Recognition of a predicted Rhodovulum nuclease by a nanobody

The surface covered by the nanobody was largely helical, with adjoining loops. It offered aromatic rings and a proline for nonpolar packing, along with lysine, arginine and glutamate side chains. It belonged to a predicted nuclease of the RNase H fold from Rhodovulum sp. ES.010, possibly one domain of a larger protein. All structures and outcomes here came from computational predictions assessed at the interface, and none was measured.

Target sequence: MPPDRPEKARACIVESAKDLLAVGSYVAIDIPIGLADAAGEQRLADKAAKDFLKERAIDPLVRKGFPETRVFLSPTREHLSFFNSDPSKRGYWDLCETLPKGKRLSPVAWAICTKIVELDNLLSEKTDVPLYEVHPEVSFAACAGQTLAPKKSTRRKPSPGPEQRRSLLERIGFDLERLRHGLGRRTGRWASDDLYDACIALWSADRIAQGTHATLPDPPQRDSRGHRMAIHY

Starting nanobody sequence: QVQLVESGGGLVQAGGSLRLSCAASGSIDSISMMGWYRQAPGKERELVAAIIIIWDSTYYADSVKGRFTISRDNAKNTVYLQMNSLKPEDTAVYYCAALDLNFEYEYWGQGTQVTVSS

Predicted complex (target, then binder):
């Protein structure tokens, strides 16, 4: 069960989706749950999340940075058929050669296909799984009341986004220094923004547990296997 | 906002070589893929070679495999196309293109003419 208070939060590295089932009754995960079938189809959850970030881009500089692009379009089951046939980079190029423009999958989305397949298989095997899809940028925007600056700086211009996220998390009660210390010598296996994303996902998980959360879209879609397709926040 | 500037085109005899350059500027950290397209007179634009920046993985059309090499210089944010053993059918305007992290935005250069005489 995730902790009710951010000052009591704990951090650890898990190796598989099955390990998450032992964590608690409400688990927020930054991996798509439920998938469209055909290449070129979009989940309403992804579209709603893009709109959510765009609508809350109050700062003109944030709005001009196209914050909706922080939400990638999720792989479809047709995309996963290419991945399952050959998960290598060659398989990715085969997908790009076979599918027309507008139906292709981005490299970012391909890179997470292993995790998506693992989760989809787990959900197909079990009927009472406490996993809830979140998107950290949506959760940050909901918590802050506005879409934040980009979380990565460019070589030419540092972004205030990392400090905005750090400051917000501290303000809502996370002790980030204690959490970093608890992760210890595994620094090569995570980045600071991974910790920030995990913390805000926990914030959303707490809202799910209390019944104070919302979903994108409302009502949720379901995929061809009956999985709910919604981003919670 | 990404700007792409090509250079290195020109006239060359069959069997010769040329090296095209594409310098990227602007919001370049948002770019996941860069590549070269070409368009011959009366034909549709076709992908020639591409590189996925985050994977350093390359692609070549069958018509150029073994003759063309795509590479990049991270320090200069520049992608190169080394074209060897050029044939008259390689004559085209060559365009540099870039795609963002989600493949939602495309950026194009102005094109550079490559002419291969027989």
């Amino acid at each position: 069960m995730p902790p009710d208070r951010p000052e009591k939060a704990r951090a650890c590295i898990v190796e598989s989706a099955k390990d998450l089932l032992a964590v608690g009754s409400y688990v927020a995960i930054d991996i798509p749950i439920g998938l469209a079938d055909a290449a070129g189809e979009q989940r309403l959850a992804d579209k709603a999340a893009k709109d959510f970030l765009k609508e809350r881009a109050i700062d003109p500089l944030v709005r001009k940075g196209f914050p909706e692009t922080r939400v990638f379009l999720s792989p479809t089951r047709e995309h996963l058929s290419f991945f399952n046939s050959d998960p290598s980079k060659r398989g990715y190029w085969d997908l790009c050669e076979t599918l027309p423009k507008g139906k292709r999958l981005s490299p970012v989305a391909w890179a997470i296909c292993t995790k998506i397949v693992e989760l989809d298989n787990l959900l197909s095997e079990k009927t009472d799984v406490p996993l809830y899809e979140v998107h950290p940028e949506v959760s940050f925007a909901a918590c802050a009341g506005q879409t934040l600056a980009p979380k990565k700086s460019t070589r030419r211009k540092p972004s205030p986004g990392p400090e905005q996220r750090r400051s917000l998390l501290e303000r809502i009660g996370f002790d980030l220094e204690r959490l970093r210390h608890g992760l210890g010598r595994r620094t090569g296996r995570w980045a600071s923004d991974d910790l920030y994303d995990a913390c805000i996902a926990l914030w959303s998980a707490d809202r799910i547990a209390q019944g104070t959360h919302a979903t994108l879209p409302d009502p949720p879609q379901r995929d061809s296997r009956g999985h709910r397709m919604a981003i919670h926040y | 906002q990404v700007q792409l500037v090509e250079s290195g085109g020109g006239l060359v005899q069959a069997g010769g070589s040329l090296r095209l350059s594409c310098a990227a500027s602007g919001s370049i950290d948002s770019i996941s893929m860069m590549g070269w397209y070409r368009q011959a007179p009366g034909k549709e634009r076709e992908l020639v070679a591409a590189i996925i920046i985050i994977w350093d993985s390359t692609y070549y059309a069958d018509s150029v495999k073994g003759r063309f090499t795509i590479s990049r210089d991270n320090a200069k944010n520049t992608v190169y196309l080394q074209m060897n053993s050029l044939k008259p059918e390689d004559t085209a305007v060559y365009y540099c293109a870039a795609l963002d992290l989600n493949f939602e935005y495309e950026y194009w250069g102005q094109g550079t003419q490559v002419t291969v005489s027989s």

Residues are numbered sequentially along each chain, without an antibody numbering scheme. At the start, the binder's CDR2 loop lay against target Lys89, Tyr92, Trp93, Glu97, Pro107 and Trp110. CDR3 reached target Lys50, Thr69, Phe72, Ser106 and Pro107, and CDR1 reached Trp93 and Arg155. In each round, a script made replacements in the best design so far, the incumbent.

Round 1 combined S32Y, I52Y and Y105K. Binder Ser32 in CDR1 grazed target Pro107, Ile52 in CDR2 packed against target Tyr92, Trp93 and Pro107, and Tyr105 in CDR3 brushed target Phe66, Glu68 and Thr69. Predicted affinity fell steeply, and the starting design stayed. The variant could not be placed reliably on the target. Two added rings may have crowded target Pro107, though no replacement was tested alone.

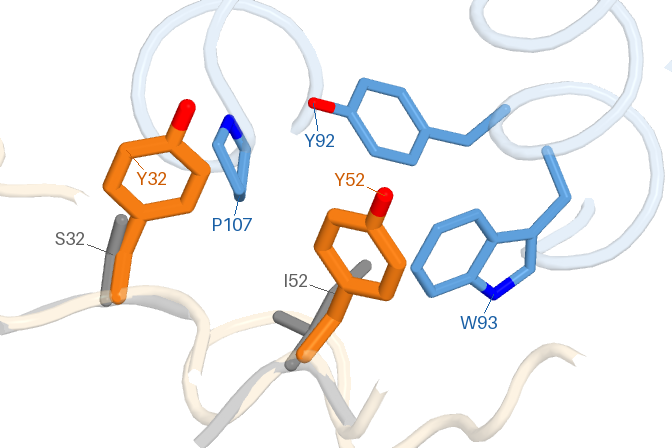
I52Y and S32Y, overlaid on the earlier pose beside target Tyr92, Trp93 and Pro107, with old side chains gray, new ones orange and target residues blue. In every panel, a dashed line is a polar contact in that particular model; the discussion ignores those that don't recur across predictions.

Round 2 tested F103L in CDR3, where the phenylalanine rested on target Ser106 and Pro107. The variant outperformed the starting design in silico and became the incumbent. Leucine packed against target Arg104 and Ser106, while binder Met33 gained contact with Pro107. A smaller, more flexible hydrophobic group probably fitted this loop better and left the proline accessible to CDR1.

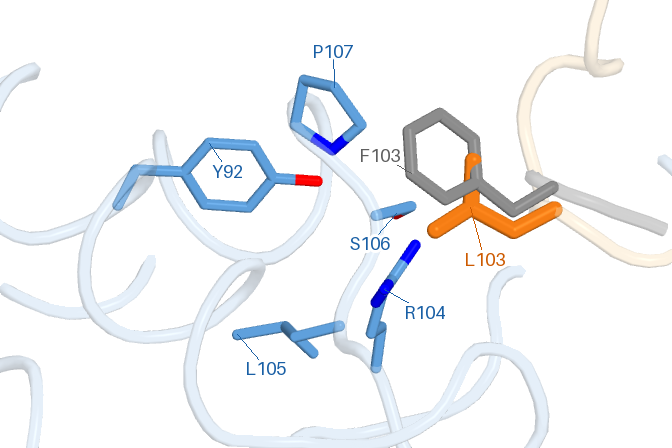
F103L beside target Tyr92 and the stretch from Arg104 to Pro107.

Round 3 brought together S27H, A50R and D100Q. Binder Ser27 in CDR1 had no consistent partner, Ala50 in CDR2 lay against target Trp93, and Asp100 in CDR3 skimmed target Thr69. The combination underperformed badly in silico and was dropped. No dependable pose emerged. One possible cause was a long, charged arginine in the space where a methyl group had met the indole ring.

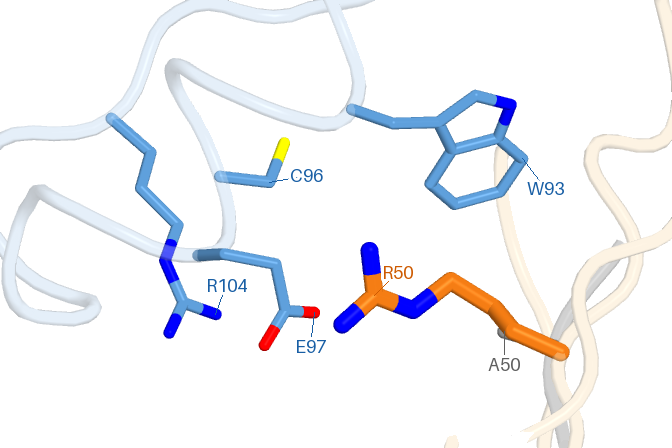
A50R near target Trp93, Cys96, Glu97 and Arg104.

Round 4 introduced D29N, Y59F and L103V. In the incumbent, Asp29 of CDR1 only grazed target Lys152 to Thr154. Binder Tyr59 in CDR2 packed on target Trp93 and Glu97 and hydrogen-bonded to the latter, while Leu103 met target Arg104 and Ser106. Predicted affinity dropped sharply, so the incumbent stood. The variant's position was uncertain. Loss of the tyrosine hydroxyl and the shorter reach of valine were both plausible causes.

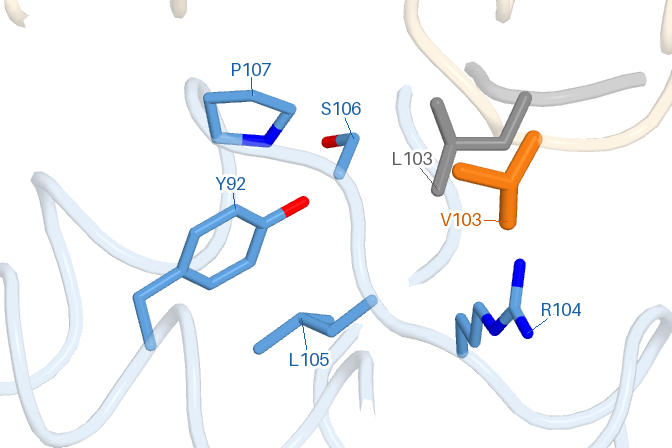
L103V beside target Tyr92 and Arg104 to Pro107.

Round 5 paired S32F with W55F. Binder Ser32 now packed on target Pro107. Trp55 in CDR2 spanned target Lys89, Tyr92, Pro107 and Trp110, and also made a backbone hydrogen bond with Lys89. This pair greatly underperformed the incumbent in silico and was discarded. With no credible pose, the cause remained open: phenylalanine may have been too large at binder position 32, too small at 55, or both.

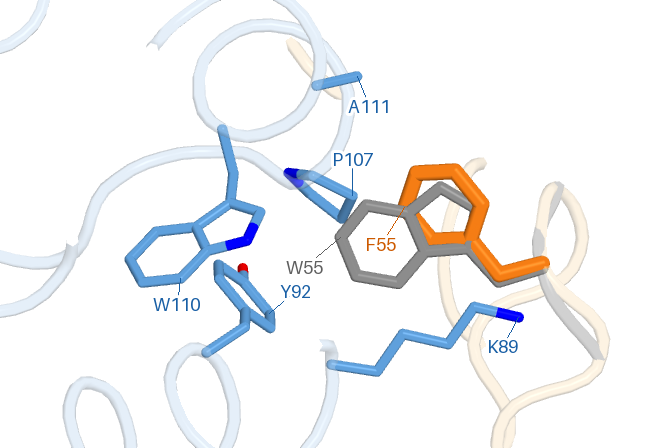
W55F, overlaid on the earlier pose among target Lys89, Tyr92, Pro107, Trp110 and Ala111.

Round 6 made the single replacement L103G, removing the side chain that lay on target Arg104 and Ser106. The fall in predicted affinity was large, and leucine was retained. The variant found no well-defined placement. Glycine offers no side chain for packing and loosens the backbone, and either effect could have unsettled CDR3.

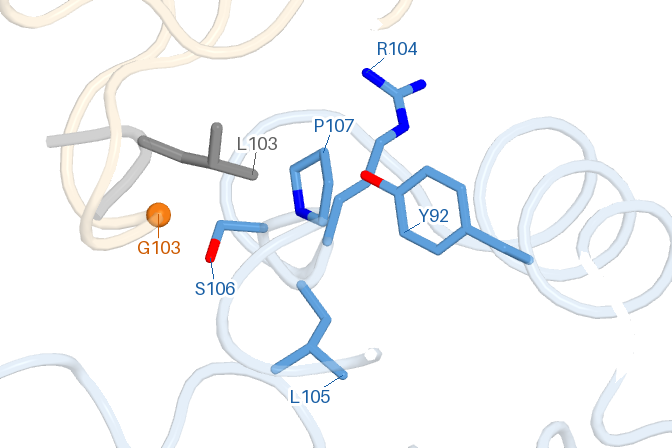
L103G beside target Tyr92 and Arg104 to Pro107.

Round 7 tried S27E at a CDR1 serine with no lasting target contact. Predicted affinity was essentially unchanged, and the incumbent was kept. Glutamate found no regular partner either, despite target Arg155 and Lys157 in the vicinity. An exposed charge that stays in water probably contributes little.

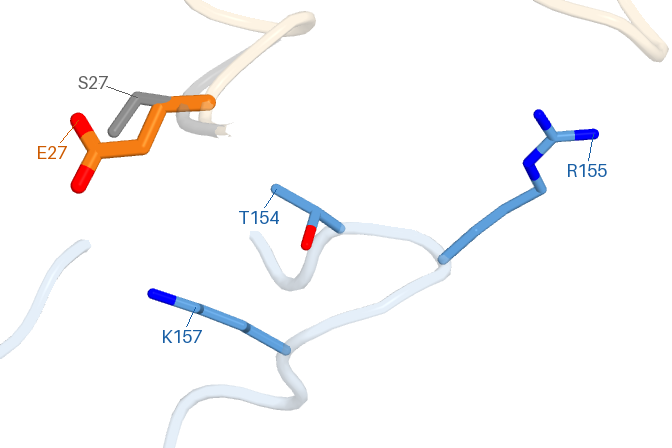
S27E with target Thr154, Arg155 and Lys157.

Round 8 combined S30I and Y105R. Binder Ser30 in CDR1 made no persistent contact, and Tyr105 by then packed against target Thr69. Predicted affinity rose, and both replacements were carried forward. Ile30 and Arg105 each packed on target Phe66, and the arginine formed a salt bridge with target Glu68, though it also approached the like charge of target Lys54. Binder Ile54 gained target Val108, and binder Asn102 lost its hydrogen bond to the backbone of target Thr69 while gaining packing on target Leu73. Covering an aromatic ring and pairing the acid near it probably outweighed the costs, but the two contributions could not be separated.

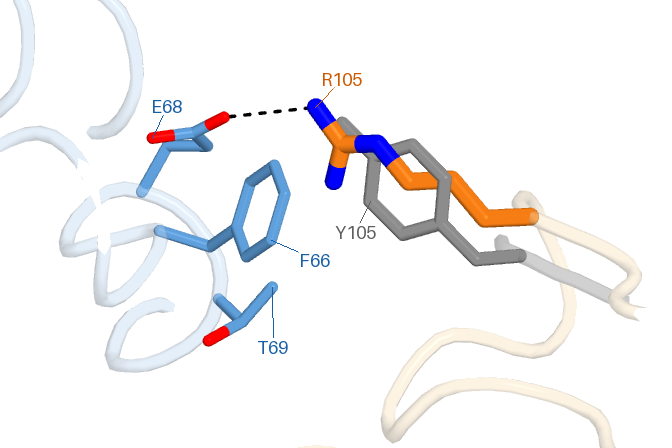
Y105R beside target Phe66, Glu68 and Thr69.

Round 9 applied M33I, I52V and L99E. Binder Met33 in CDR1 and Ile52 both packed against target Tyr92, Trp93 and Pro107, whereas Leu99 in CDR3 had no regular partner. In silico, this variant outperformed the incumbent and took its place. Ile33 kept only the proline contact, Val52 kept all of its predecessor's, and Glu99 formed a salt bridge with target Arg104. Binder Glu106 stopped packing on target Lys101. The new charge pair was an attractive explanation, although more compact side chains beside the aromatic patch may also have helped.

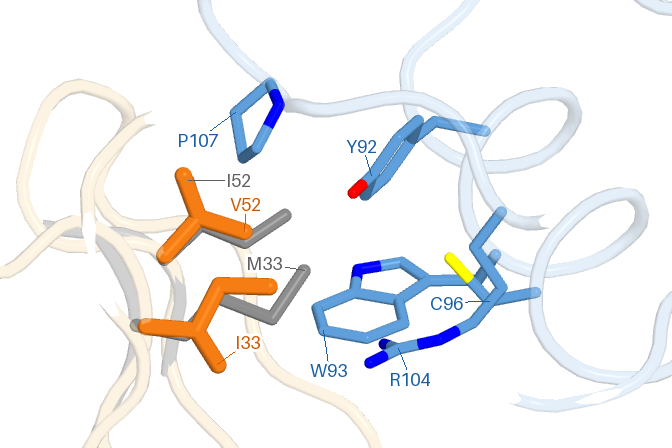
I52V and M33I near target Tyr92, Trp93, Cys96, Arg104 and Pro107.

Round 10 tested W55E, T58I and L103W. Binder Trp55 covered target Lys89, Tyr92, Pro107, Trp110 and Ala111, Thr58 in CDR2 brushed target Trp93, and Leu103 lay on target Arg104 and Ser106. Predicted affinity plunged, and the variant was set aside. Glu55 merely skimmed target Lys89 and Pro107, and Ile58 stayed marginal. Trp103 packed on target Trp93, Cys96 and Arg104, with hydrogen bonds to target Tyr92 and the Leu105 backbone. However, binder Ser32 and Ile54 left target Pro107, Glu99 switched from target Arg104 to Lys101, and binder Lys65 neared the like charge of target Arg90. The new tryptophan's contacts apparently could not offset the lost CDR2 ring and the rearrangement.

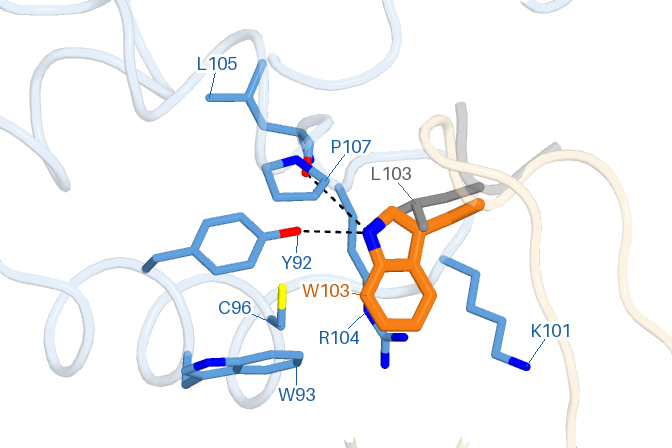
L103W among target Tyr92, Trp93, Cys96, Lys101, Arg104, Leu105 and Pro107.

Round 11 paired S32G with E106Q. Binder Ser32 rested on target Pro107, and Glu106 in CDR3 formed a salt bridge with target Lys101. The variant underperformed by a wide margin in silico and was not kept. Glycine made no stable contact, glutamine only grazed the lysine, and binder Asn102 lost its packing on target Leu73. Both replacements were chemically modest, but each removed an interaction, so either could have been responsible.

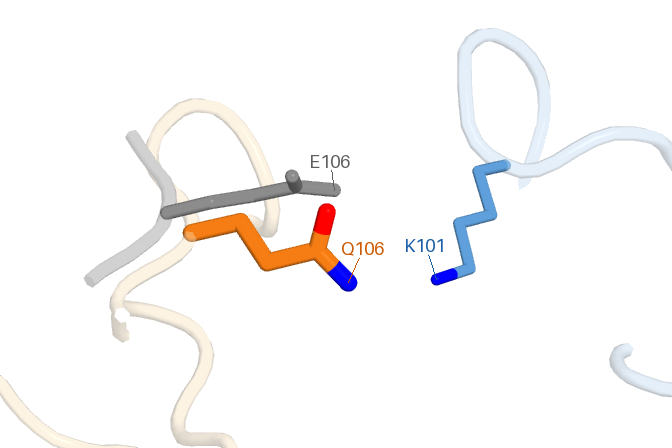
E106Q beside target Lys101.

Round 12 changed CDR3 with L101F, R105K and E106L. Binder Leu101 packed on target Thr69, Arg105 engaged target Phe66 and Glu68, and Glu106 paired with target Lys101. Predicted affinity fell, leaving the incumbent in place. Phe101 reached target Phe72 and Val108, and Leu106 packed on the lysine without pairing its charge. Lys105 held no consistent contact, binder Ile30 left target Phe66, and binder Glu104 left target Leu73. New nonpolar packing seemed a poor exchange for the salt bridges, and lysine's charge alone did not reproduce arginine's contacts in this variant.

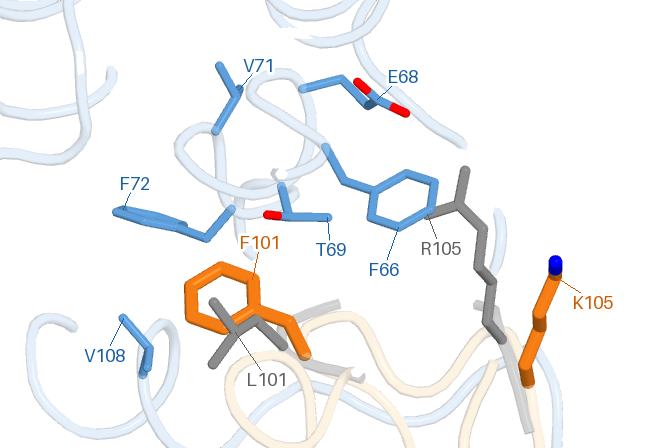
L101F and R105K near target Phe66, Glu68, Thr69, Val71, Phe72 and Val108.

Round 13 examined M34V, at a CDR1 methionine that did not regularly touch the target. The variant performed on a par with the incumbent in silico and was not adopted. Valine also stayed out of contact, consistent with a position outside the interface.

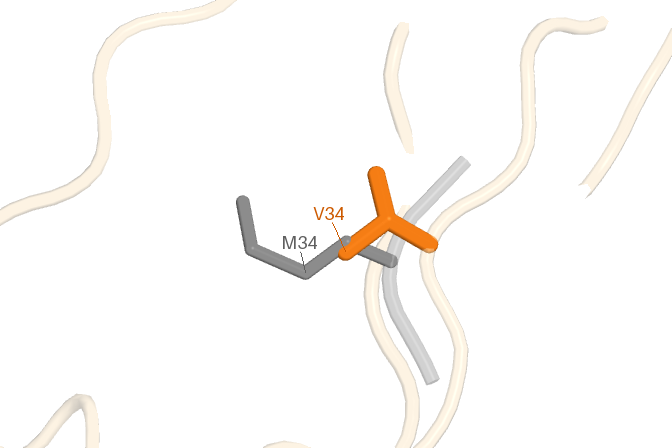
M34V, with no target residue close enough to be drawn.

Round 14 combined I30S, E99D and L101D. Binder Ile30 lay on target Phe66, Glu99 paired with target Arg104, and Leu101 packed on target Thr69. A steep decline in predicted affinity followed, and the incumbent held. Ser30 lost the ring, and the shorter Asp99 paired with target Lys101 instead. Asp101 packed on target Val108 and made a backbone hydrogen bond with target Ser106. Binder Asn102 exchanged its hold on target Leu73 for a hydrogen bond to the Thr69 backbone, and binder Ile54 left target Pro107. Lost nonpolar packing and a carboxylate against valine may both have been costly.

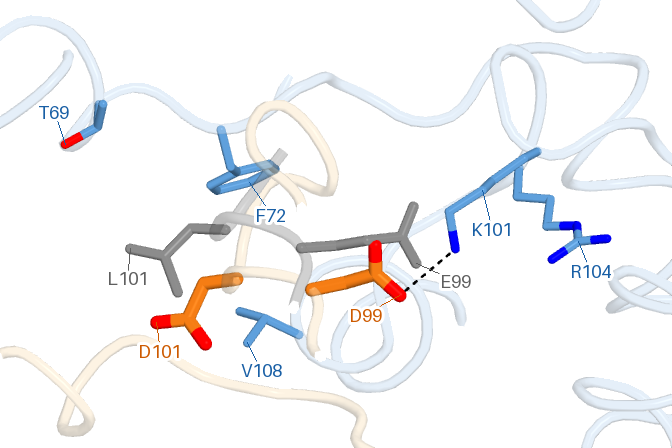
L101D and E99D near target Thr69, Phe72, Lys101, Arg104 and Val108.

Round 15 made V52S, Y59R and L101V. Binder Val52 touched target Tyr92, Trp93 and Pro107, Tyr59 packed on target Trp93 and hydrogen-bonded to Glu97, and Leu101 met target Thr69. Predicted affinity held about level, and the incumbent remained. Ser52 lost target Tyr92, but binder Ile33 gained both Tyr92 and Trp93. Arg59 preserved the tyrosine's packing and formed a salt bridge with target Glu97. Val101 kept target Thr69, adding Phe72 and a backbone hydrogen bond with Ser106, and binder Ile30 also reached Thr69. Gains and losses may have balanced.

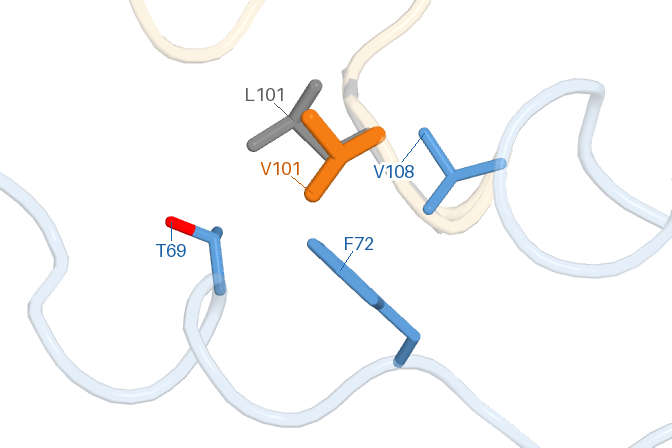
L101V beside target Thr69, Phe72 and Val108.

The best design overall came from round 9 and carried S30I, M33I, I52V, L99E, F103L and Y105R. It far outperformed the starting nanobody in silico, although its predicted interface was only moderately certain.

Final nanobody sequence: QVQLVESGGGLVQAGGSLRLSCAASGSIDIISIMGWYRQAPGKERELVAAIVIIWDSTYYADSVKGRFTISRDNAKNTVYLQMNSLKPEDTAVYYCAAEDLNLEREYWGQGTQVTVSS

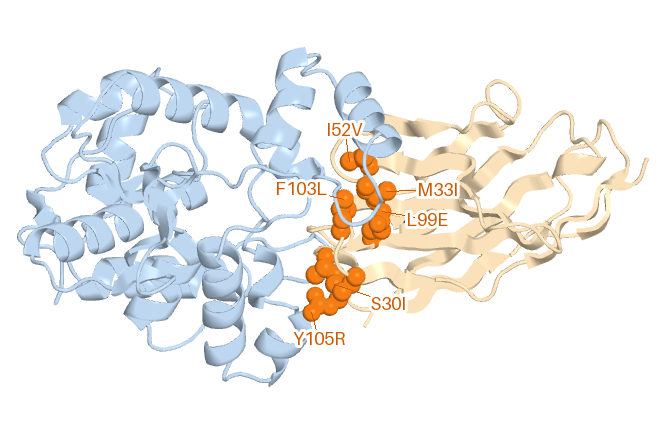
The final complex, with the target pale blue, the binder pale orange and side chains that differ from the start as orange spheres.

The predictions favored close nonpolar coverage of target Tyr92, Trp93 and Pro107, with a broad tryptophan at binder position 55 and compact residues at 32, 33, 50 and 52. Binder position 59 suited tyrosine or arginine, each able to lie on target Trp93 and bond to Glu97. Position 103 favored leucine against target Arg104 and Ser106, the only gain traced to a single replacement. Binder Ile30 covered target Phe66, uncharged hydrophobic residues suited binder position 101, and binder Asn102 hydrogen-bonded to the backbone of target Val71 and Leu73.

Around this packing, the predictions favored complementary charges in CDR3: binder Glu99 with target Arg104, Glu104 with target Lys50, Arg105 with target Glu68, and Glu106 with target Lys101. They disfavored glycine at binder position 103. On the weaker evidence of combined replacements, they also argued against bulk at 32, 50 or 52, removing binder Trp55, and shortening or neutralizing the paired CDR3 charges.